# Designing an antibody Fv against a DUF2158 domain-containing protein from Enterobacterales

Target: MQHKENNMEFKTGDIVQPKSGGQKMTVKSVDGDSVECTWGTVGEEKTRAFSAQELSPYHEDGDFGVC

Starting heavy (HC) and light (LC) chains, each numbered sequentially: VH: QVQLQQSGAELVRAGSSVKMSCKASGYTFTDNPMNWVKQRPGQGLEWIGYINPEYDFSSYNEKFKGKTTLTVDRSSSTAYMQLRSLTSEDAAVYFCAREEKGDKEEMYFYLDSWGQGTTLTVSS VL: DIQMTQTTSSLSASLGDRVTISCRASQDVGKDVNWYQQKPDGTVKLLIYYTSKLQSGVPSRFSGSGSGTDYSLTISNLEHEDIATYFCQQAFSLPWTFGGGTKLEIK

Modelled complex:
């Protein structure tokens, strides 16, 4: 397998966002390069699969004490 | 002036495979996922899946896993859909459609440009 | 999977009329409803996204509304070019699903 630009490894519960821009999301499951994410209101969460390569860890500017 | 030009009508024997194309122009091909939609008379529209051409990543409707393979050729800005093991149930018009999403405050998705469709006929 | 239901499969109206096409989702879809027009020649275009946002280049006589499970497309001042089939679609969760379509005829 050819090594490319670094892939982020994600796990269930990680907080992520699309590199192209978008809301913060929670990783629901991971299957190889496919990362299923949820976002929205608890109980009415949206879901979509993304490539791990199109996601980055979520980080709020000036954030204090947020995981 | 986004344009999606699909390949011509196909008449293919049951049991074989077919590969149809969708050539994109008027935008940067790797900026947007390409979706595929099946239309049968009386069955309405069915979403097949999408491919993100930047990462060569596909996500499929479970109904179409095993039946379809989505690929891209970035150098020609062309998306492809292959259907295998054709049956009469696969006879339909197939569309490619470009996906757009909303801005950072509310993430939502829509298909803002559609190809003209490729008609597939399956013979016994 | 979320079902999208358009109970009216066809309707007929006169030039200049105002018509409303309904779409019901099997669950709350958070306003993630889009509307598409398919002309008789088979070509498809986006009209409305996210319930009520008008796509660029679409005449303002088209509008969308709704929330929860109930959504509608309204066409005012009908013109001959509006002869088409109209589909709603939810983009709330995969797999995305479409309504069965409503065919509009003008007499």
């Amino acid at each position: 397998m050819q090594h490319k630009e670094n892939n982020m490894e994600f796990k269930t519960g990680d907080i992520v966002q699309p590199k192209s821009g978008g809301q913060k999301m929670t990783v629901k499951s991971v299957d190889g390069d496919s990362v299923e994410c949820t976002w929205g209101t608890v109980g009415e969460e949206k879901t979509r699969a993304f490539s791990a390569q199109e996601l980055s860890p979520y980080h709020e500017d000036g954030d204090f004490g947020v995981c | 002036q986004v344009q999606l030009q699909q390949s011509g009508a196909e008449l293919v024997r049951a049991g074989s495979s077919v590969k149809m194309s969708c050539k994109a122009s008027g935008y940067t091909f790797t900026d947007n996922p390409m979706n595929w939609v099946k239309q049968r008379p009386g069955q309405g529209l069915e979403w097949i899946g999408y491919i993100n051409p930047e990462y060569d990543f596909s996500s499929y409707n479970e109904k179409f896993k095993g039946k379809t393979t989505l690929t891209v050729d970035r150098s020609s800005s062309t998306a492809y859909m292959q259907l295998r093991s054709l049956t009469s149930e696969d006879a339909a018009v197939y569309f490619c459609a470009r996906e757009e999403k909303g801005d950072k405050e509310e993430m939502y998705f829509y298909l803002d440009s559609w190809g003209q469709g490729t008609t597939l006929t399956v013979s016994s | 999977d979320i079902q999208m239901t358009q109970t009216t499969s066809s309707l007929s109206a006169s030039l200049g009329d105002r018509v409303t096409i309904s779409c019901r989702a099997s669950q709350d879809v958070g306003k993630d409803v889009n509307w598409y027009q398919q002309k008789p020649d088979g070509t498809v275009k986006l009209l409305i996204y996210y319930t009520s946002k008008l796509q660029s280049g679409v005449p303002s006589r088209f509008s969308g509304s709704g929330s929860g499970t109930d959504y509608s497309l309204t066409i005012s001042n009908l013109e001959h070019e509006d002869i088409a089939t109209y589909f709603c679609q939810q983009a709330f969760s995969l797999p995305w699903t479409f309504g069965g379509g409503t065919k509009l005829e003008i007499k």

All structures and binding outcomes here were computed, and none was measured in an assay.

## Mutant 1

The substitutions were HC phenylalanine 57 to glycine, LC aspartate 28 to glutamate and LC leucine 94 to arginine. Phe57, in CDR-H2, lay against target Ser34, Ala49, Phe50 and Ser51, while Asp28 touched target Glu44 and Leu94 touched target Arg48.

Together they were predicted to weaken binding, and no reliable pose emerged. Losing the ring and putting arginine near arginine were both plausible costs.

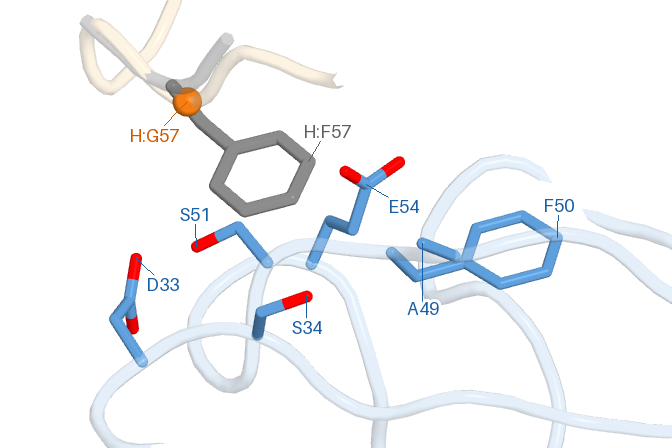
HC Phe57 to glycine overlaid on the earlier pose near target Ala49 and Phe50, with old side chains gray, new ones orange and target residues blue. Throughout, dashed lines are the polar contacts of just the one model drawn; the text counts only contacts that most of the models share.

## Mutant 2

HC tyrosine 50 to asparagine came with HC phenylalanine 57 to arginine. Tyr50 had rested on target Arg48 and hydrogen-bonded to the Ala49 backbone, beside Phe57's patch.

Predicted binding weakened sharply. The placement was uncertain, but trading both rings for polar groups probably sacrificed packing.

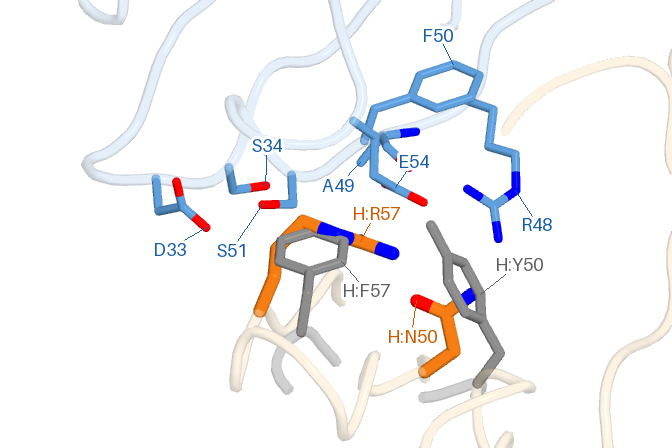
HC Tyr50 to asparagine and Phe57 to arginine, with target Arg48, Ala49 and Phe50.

## Mutant 3

This mutant combined HC phenylalanine 57 to leucine, HC serine 59 to glycine and LC serine 93 to alanine. Unlike the well-packed Phe57, the serines only grazed the target, at Ala49 and Thr47 respectively.

Binding was predicted to weaken, with no dependable pose. Leucine, though hydrophobic, may have been a poor replacement for a flat ring.

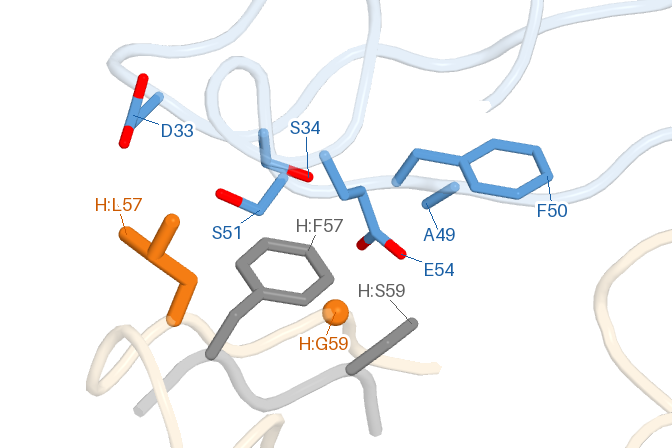
HC Phe57 to leucine and Ser59 to glycine, with target Ser34, Ala49 and Phe50.

## Mutant 4

HC tyrosine 50 to phenylalanine and HC phenylalanine 57 to methionine altered the rings covering target residues Arg48 to Ser51.

The pair was predicted to weaken binding. No convincing pose formed, though flexible methionine might have filled the ring's space poorly.

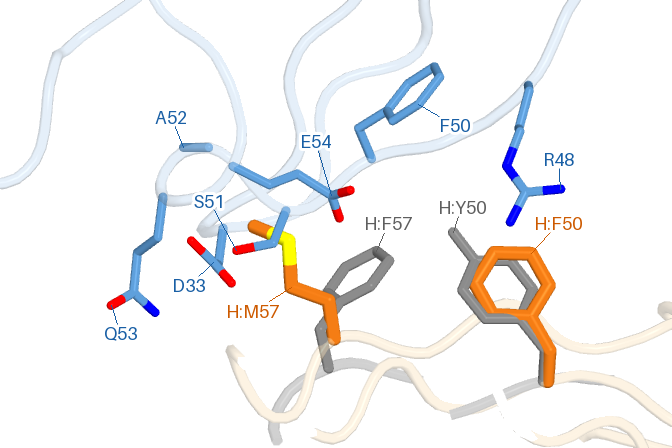
HC Tyr50 to phenylalanine and Phe57 to methionine, overlaid on the earlier pose near target Arg48 and Phe50.

## Mutant 5

CDR-H3 received HC lysine 101 to isoleucine and HC phenylalanine 109 to tyrosine. Lys101 had hydrogen-bonded to the target Gly21 backbone, and Phe109 sat against target Trp39 and Arg48.

Predicted binding was essentially unchanged. Tyr109 kept that packing, while Ile101 made no lasting contact. HC Met107 lost backbone bonds and its contact with target Met25, but new bonds from HC Lys104, Glu105 and Glu106 perhaps compensated.

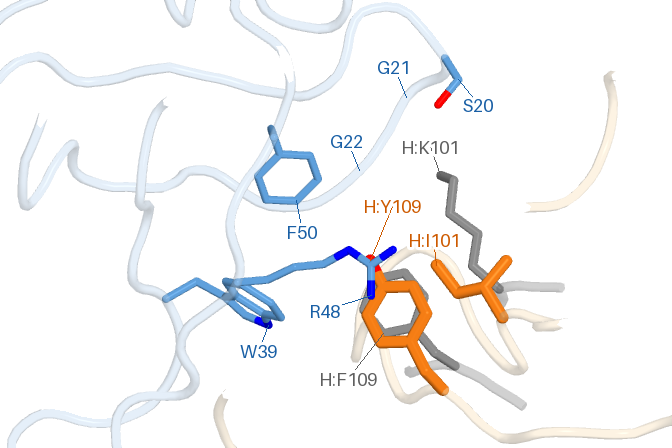
HC Lys101 to isoleucine and Phe109 to tyrosine, with target Gly21, Trp39 and Arg48.

## Mutant 6

HC phenylalanine 57 to tryptophan, at the patch around target Phe50, accompanied HC serine 59 to glycine, at the fringe of target Ala49.

A large weakening of binding was predicted, and the pose was unresolved. Tryptophan may have been too bulky, or glycine may have loosened the loop.

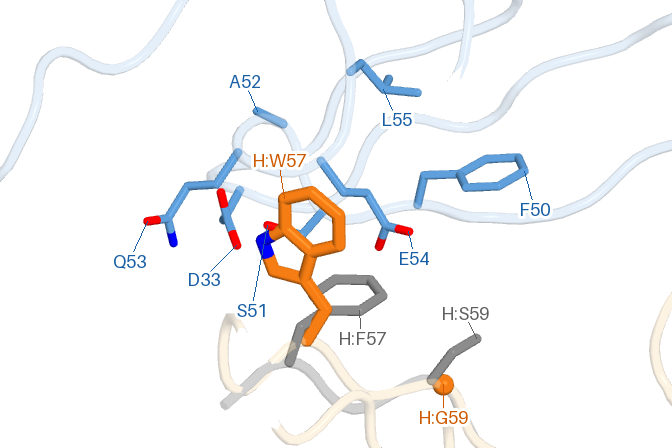
HC Phe57 to tryptophan and Ser59 to glycine, overlaid on the earlier pose near target Phe50 and Ser51.

## Mutant 7

Next came HC phenylalanine 57 to tyrosine and HC methionine 107 to proline. Met107 had nestled among target Pro18, Gly22, Gln23, Met25 and Trp39, with backbone bonds to Gln23 and Lys46.

This was predicted to weaken binding and gave no trustworthy pose. Proline lacks a backbone NH and methionine's reach, though the added hydroxyl at 57 could also have mattered.

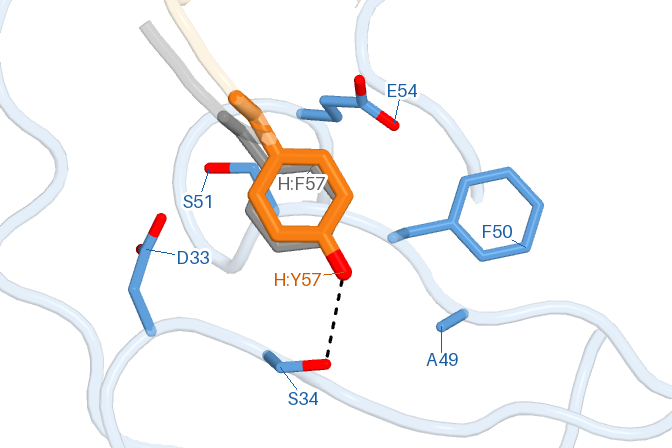
HC Phe57 to tyrosine, with target Ser34, Ala49 and Phe50.

## Mutant 8

The substitutions were HC tyrosine 50 to phenylalanine, HC serine 58 to threonine and LC phenylalanine 92 to lysine. Tyr50 engaged target Arg48 and Ala49, Ser58 had no stable contact, and Phe92, in CDR-L3, lay across target Glu44, Glu45 and Lys46.

They were predicted to strengthen binding, and this became the running best. HC Phe50 stayed on Arg48 without the hydrogen bond, and Thr58 remained out of contact. Lys92 packed on Lys46 and gained a backbone-to-backbone bond with target Thr47. Its positive charge plausibly suited the nearby glutamates, although its contribution was not isolated.

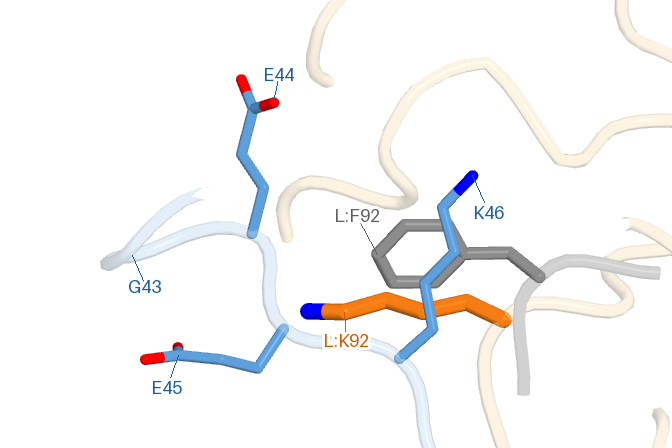
LC Phe92 to lysine, with target Glu44, Glu45 and Lys46.

## Mutant 9

HC tyrosine 55 to phenylalanine was paired with LC lysine 31 to asparagine. Tyr55 leaned on target Gln53 and Glu54, whereas Lys31 had no regular partner.

Binding was predicted to weaken greatly, without a credible pose. Tyrosine's hydroxyl may have suited that polar helix.

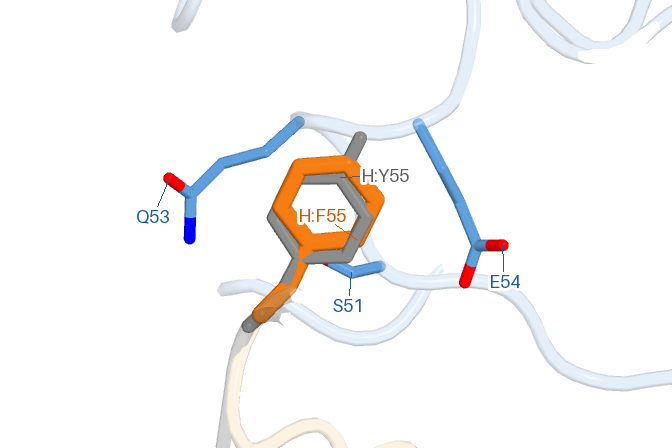
HC Tyr55 to phenylalanine, overlaid on the earlier pose near target Gln53 and Glu54.

## Mutant 10

HC tyrosine 55 to phenylalanine returned, with HC serine 59 to isoleucine and LC aspartate 28 to glutamate. The old residues touched target Gln53 and Glu54, Ala49 (faintly) and Glu44, respectively.

The prediction was for weaker binding. Phe55 moved to target Phe64, Ile59 met target Lys19, Gln53 and Glu54, and Glu28 lost contact. HC Glu106 also lost its salt bridge to target Lys46. The more hydrophobic CDR-H2 seemed to favor a different, poorer placement.

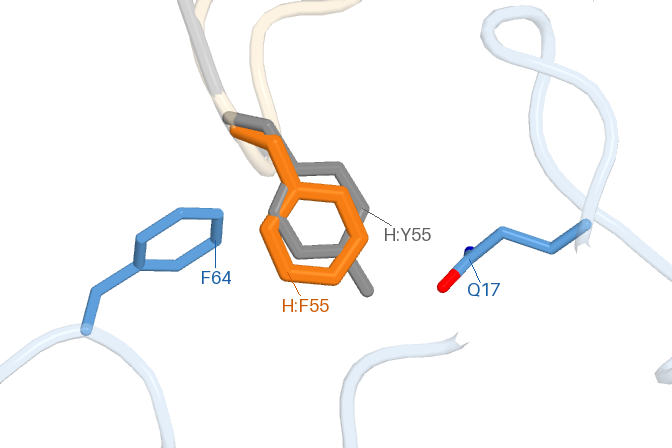
HC Tyr55 to phenylalanine near target Gln17 and Phe64, with the old binder overlaid on the new pose.

## Mutant 11

HC phenylalanine 57 to threonine came with LC aspartate 32 to glycine. Phe57 covered the target Phe50 patch, and Asp32 formed a salt bridge with target Lys46.

Predicted binding weakened steeply. No firm pose was found, presumably because both ring packing and a charge pair were removed.

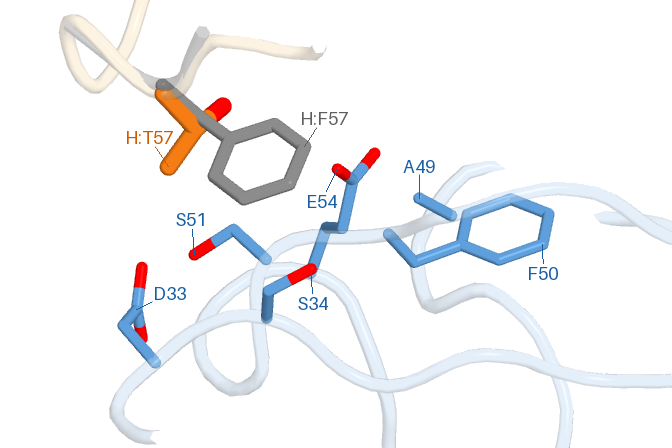
HC Phe57 to threonine, overlaid on the earlier pose near target Ala49 and Phe50.

## Mutant 12

HC phenylalanine 50 to tyrosine and LC lysine 92 to phenylalanine restored starting residues where the running best touched target Arg48, Lys46 and Thr47.

The reversal was predicted to weaken binding markedly. The original contacts returned, including Tyr50's hydrogen bond, and the Thr47 bond vanished. Since HC Thr58 remained, the earlier gain likely depended on HC Phe50, LC Lys92 or both.

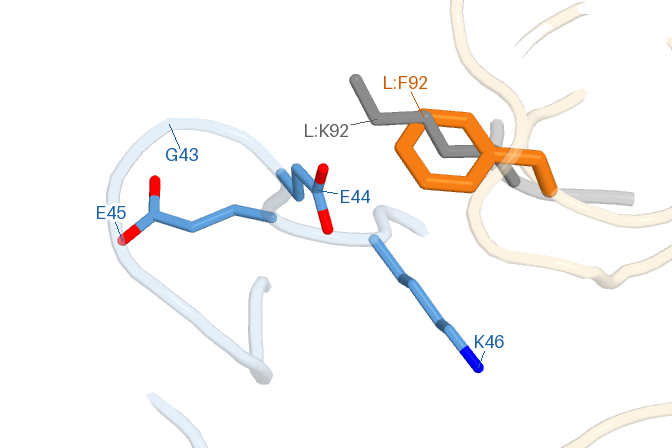
LC Lys92 to phenylalanine, with target Glu44, Glu45 and Lys46.

## Mutant 13

CDR-L1 received LC aspartate 28 to glutamate and LC glycine 30 to alanine. Asp28 sat against the like-charged target Glu44, and Gly30's backbone bonded to target Lys46.

Binding was predicted to strengthen, making this the running best. Ala30 packed on Lys46 in place of that bond, and its methyl may also have steadied the loop. Glu28 still faced Glu44, so its contacts explained no gain.

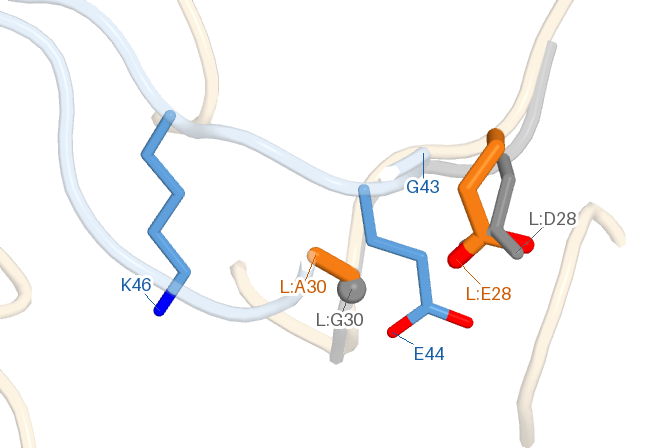
LC Asp28 to glutamate and Gly30 to alanine, with target Glu44 and Lys46.

## Mutant 14

This mutant carried LC lysine 92 to glutamine and LC serine 93 to valine. Lys92 now packed on target Glu44 and Lys46 and bonded to the Glu45 and Thr47 backbones. Ser93 brushed Thr47.

They were predicted to weaken binding. Gln92 kept those bonds and added one to the Glu44 backbone, and Val93 packed on Thr47, but HC Met107 lost its bond to target Trp39. Positive charge at 92 may have mattered more than extra contacts.

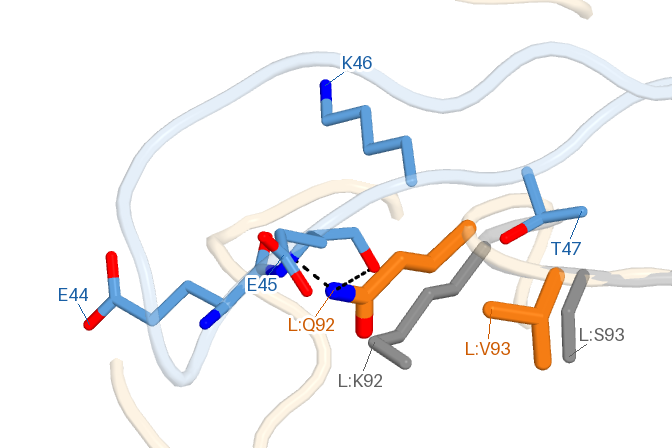
LC Lys92 to glutamine and Ser93 to valine, with target Glu44 through Thr47.

## Mutant 15

HC lysine 101 to valine joined LC glutamate 28 to methionine and LC alanine 30 to asparagine. Lys101 bonded to target Ser20 and Gly21, Glu28 touched target Glu44, and Ala30 touched target Lys46.

Much weaker binding was predicted. The pose shifted, Val101 lost contact, Asn30 left Lys46, and HC Met107 lost its backbone bonds. Met28 removed the like-charge pairing, but the wider disruption apparently outweighed any benefit.

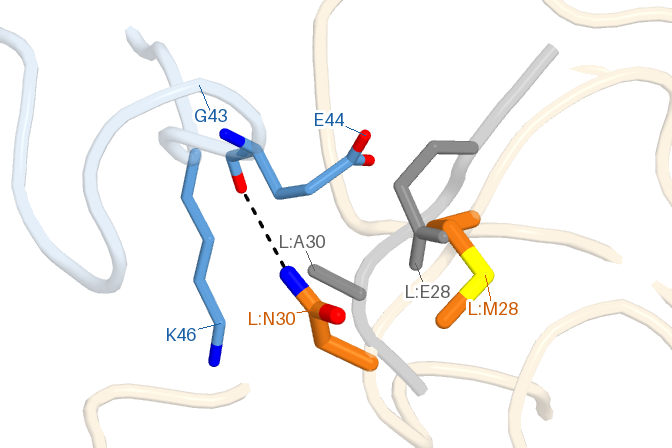
LC Glu28 to methionine and Ala30 to asparagine, with target Glu44 and Lys46.

## Mutant 16

The substitutions were HC tyrosine 108 to histidine and HC phenylalanine 109 to tyrosine. Tyr108 skimmed target Lys46, and Phe109 rested on target Trp39 and Arg48.

Predicted binding held about level. Tyr109 again preserved the packing, and a hydrogen bond from His108 to Lys46 possibly offset the loss of HC Met107's backbone bonds.

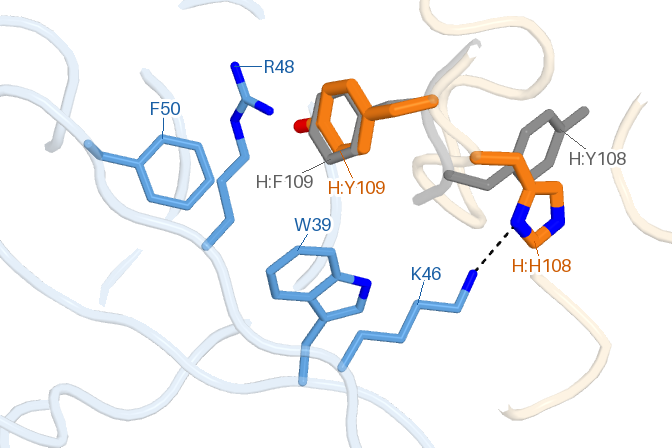
HC Tyr108 to histidine and Phe109 to tyrosine, with target Trp39, Lys46 and Arg48.

## Mutant 17

HC glutamate 99 to glutamine accompanied HC methionine 107 to leucine. Glu99 formed a salt bridge with target Arg48, and Met107 packed among target Pro18, Met25 and Trp39.

These were predicted to weaken binding severely, leaving the pose undetermined. Neutralizing the bridge, branching the side chain at 107, or both could have been responsible.

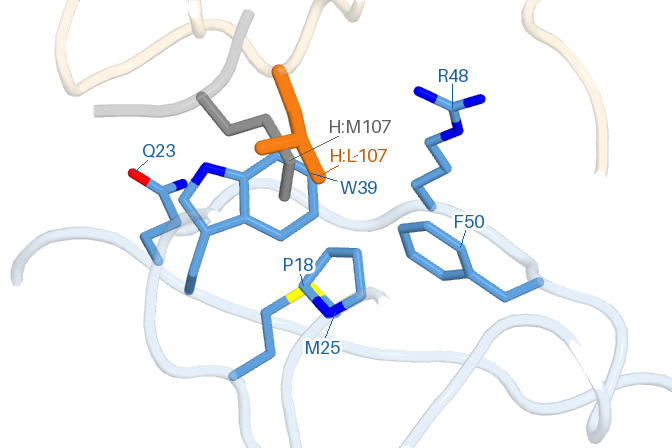
HC Met107 to leucine, with target Pro18, Met25 and Trp39.

## Mutant 18

HC phenylalanine 50 to tyrosine, on target Arg48, was combined with HC methionine 107 to proline, in the hydrophobic patch beside target Trp39.

Binding was predicted to weaken substantially. Tyr50 regained its bond to target Ala49. Pro107 touched target Gln23 and Trp39 but missed Pro18 and Met25, and kept only the Lys46 backbone bond, suggesting an underfilled patch.

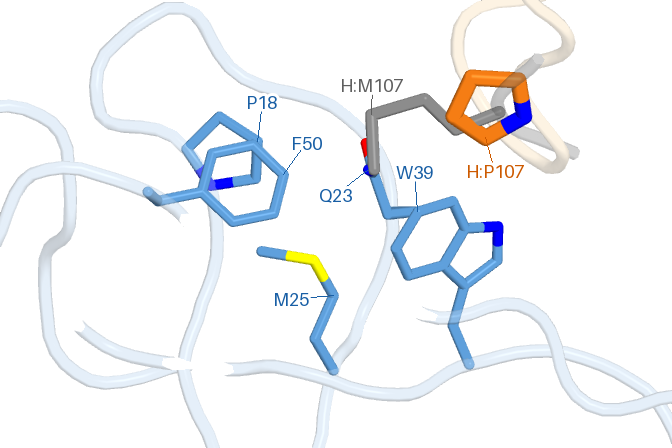
HC Met107 to proline, with target Pro18, Met25 and Trp39.

## What the predictions favored

Mutant 13 was best overall, carrying HC Phe50 and Thr58 and LC Glu28, Ala30 and Lys92. It was predicted to bind far more strongly than the start, with moderate confidence in its interface.

Final design: VH: QVQLQQSGAELVRAGSSVKMSCKASGYTFTDNPMNWVKQRPGQGLEWIGFINPEYDFTSYNEKFKGKTTLTVDRSSSTAYMQLRSLTSEDAAVYFCAREEKGDKEEMYFYLDSWGQGTTLTVSS VL: DIQMTQTTSSLSASLGDRVTISCRASQEVAKDVNWYQQKPDGTVKLLIYYTSKLQSGVPSRFSGSGSGTDYSLTISNLEHEDIATYFCQQAKSLPWTFGGGTKLEIK

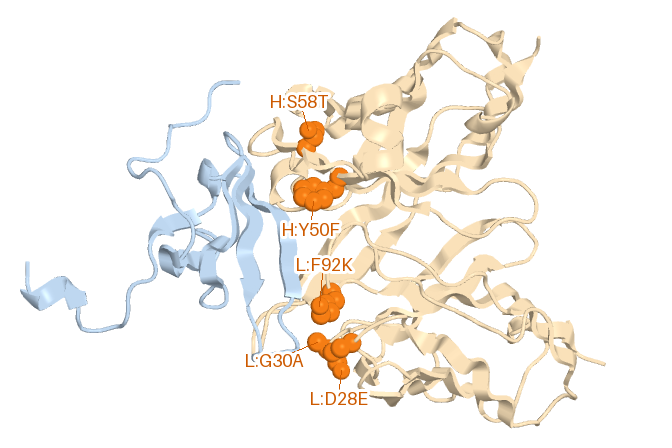
The final complex, with the target pale blue, the binder pale orange and substituted side chains as orange spheres.

Because substitutions always came in groups, preferences at single positions remained inferences. On the HC, the predictions favored phenylalanine at 57 against the target's Ala49 to Ser51 strand, tyrosine at 55 on its polar helix, and unbranched methionine at 107 among its Pro18, Met25 and Trp39. Target Arg48 was best met by acidic HC Glu99 and rings at HC 50 and 109, with either phenylalanine or tyrosine tolerated at 109.

Around target Lys46, the favored partners were acidic LC Asp32 and HC Glu106 and small LC Ala30, with positive LC Lys92 beside target Glu44 and Glu45. The predictions argued against replacing HC Phe57, Tyr55 or Met107, removing the salt bridges, or assuming that an extra hydrogen bond meant a better design.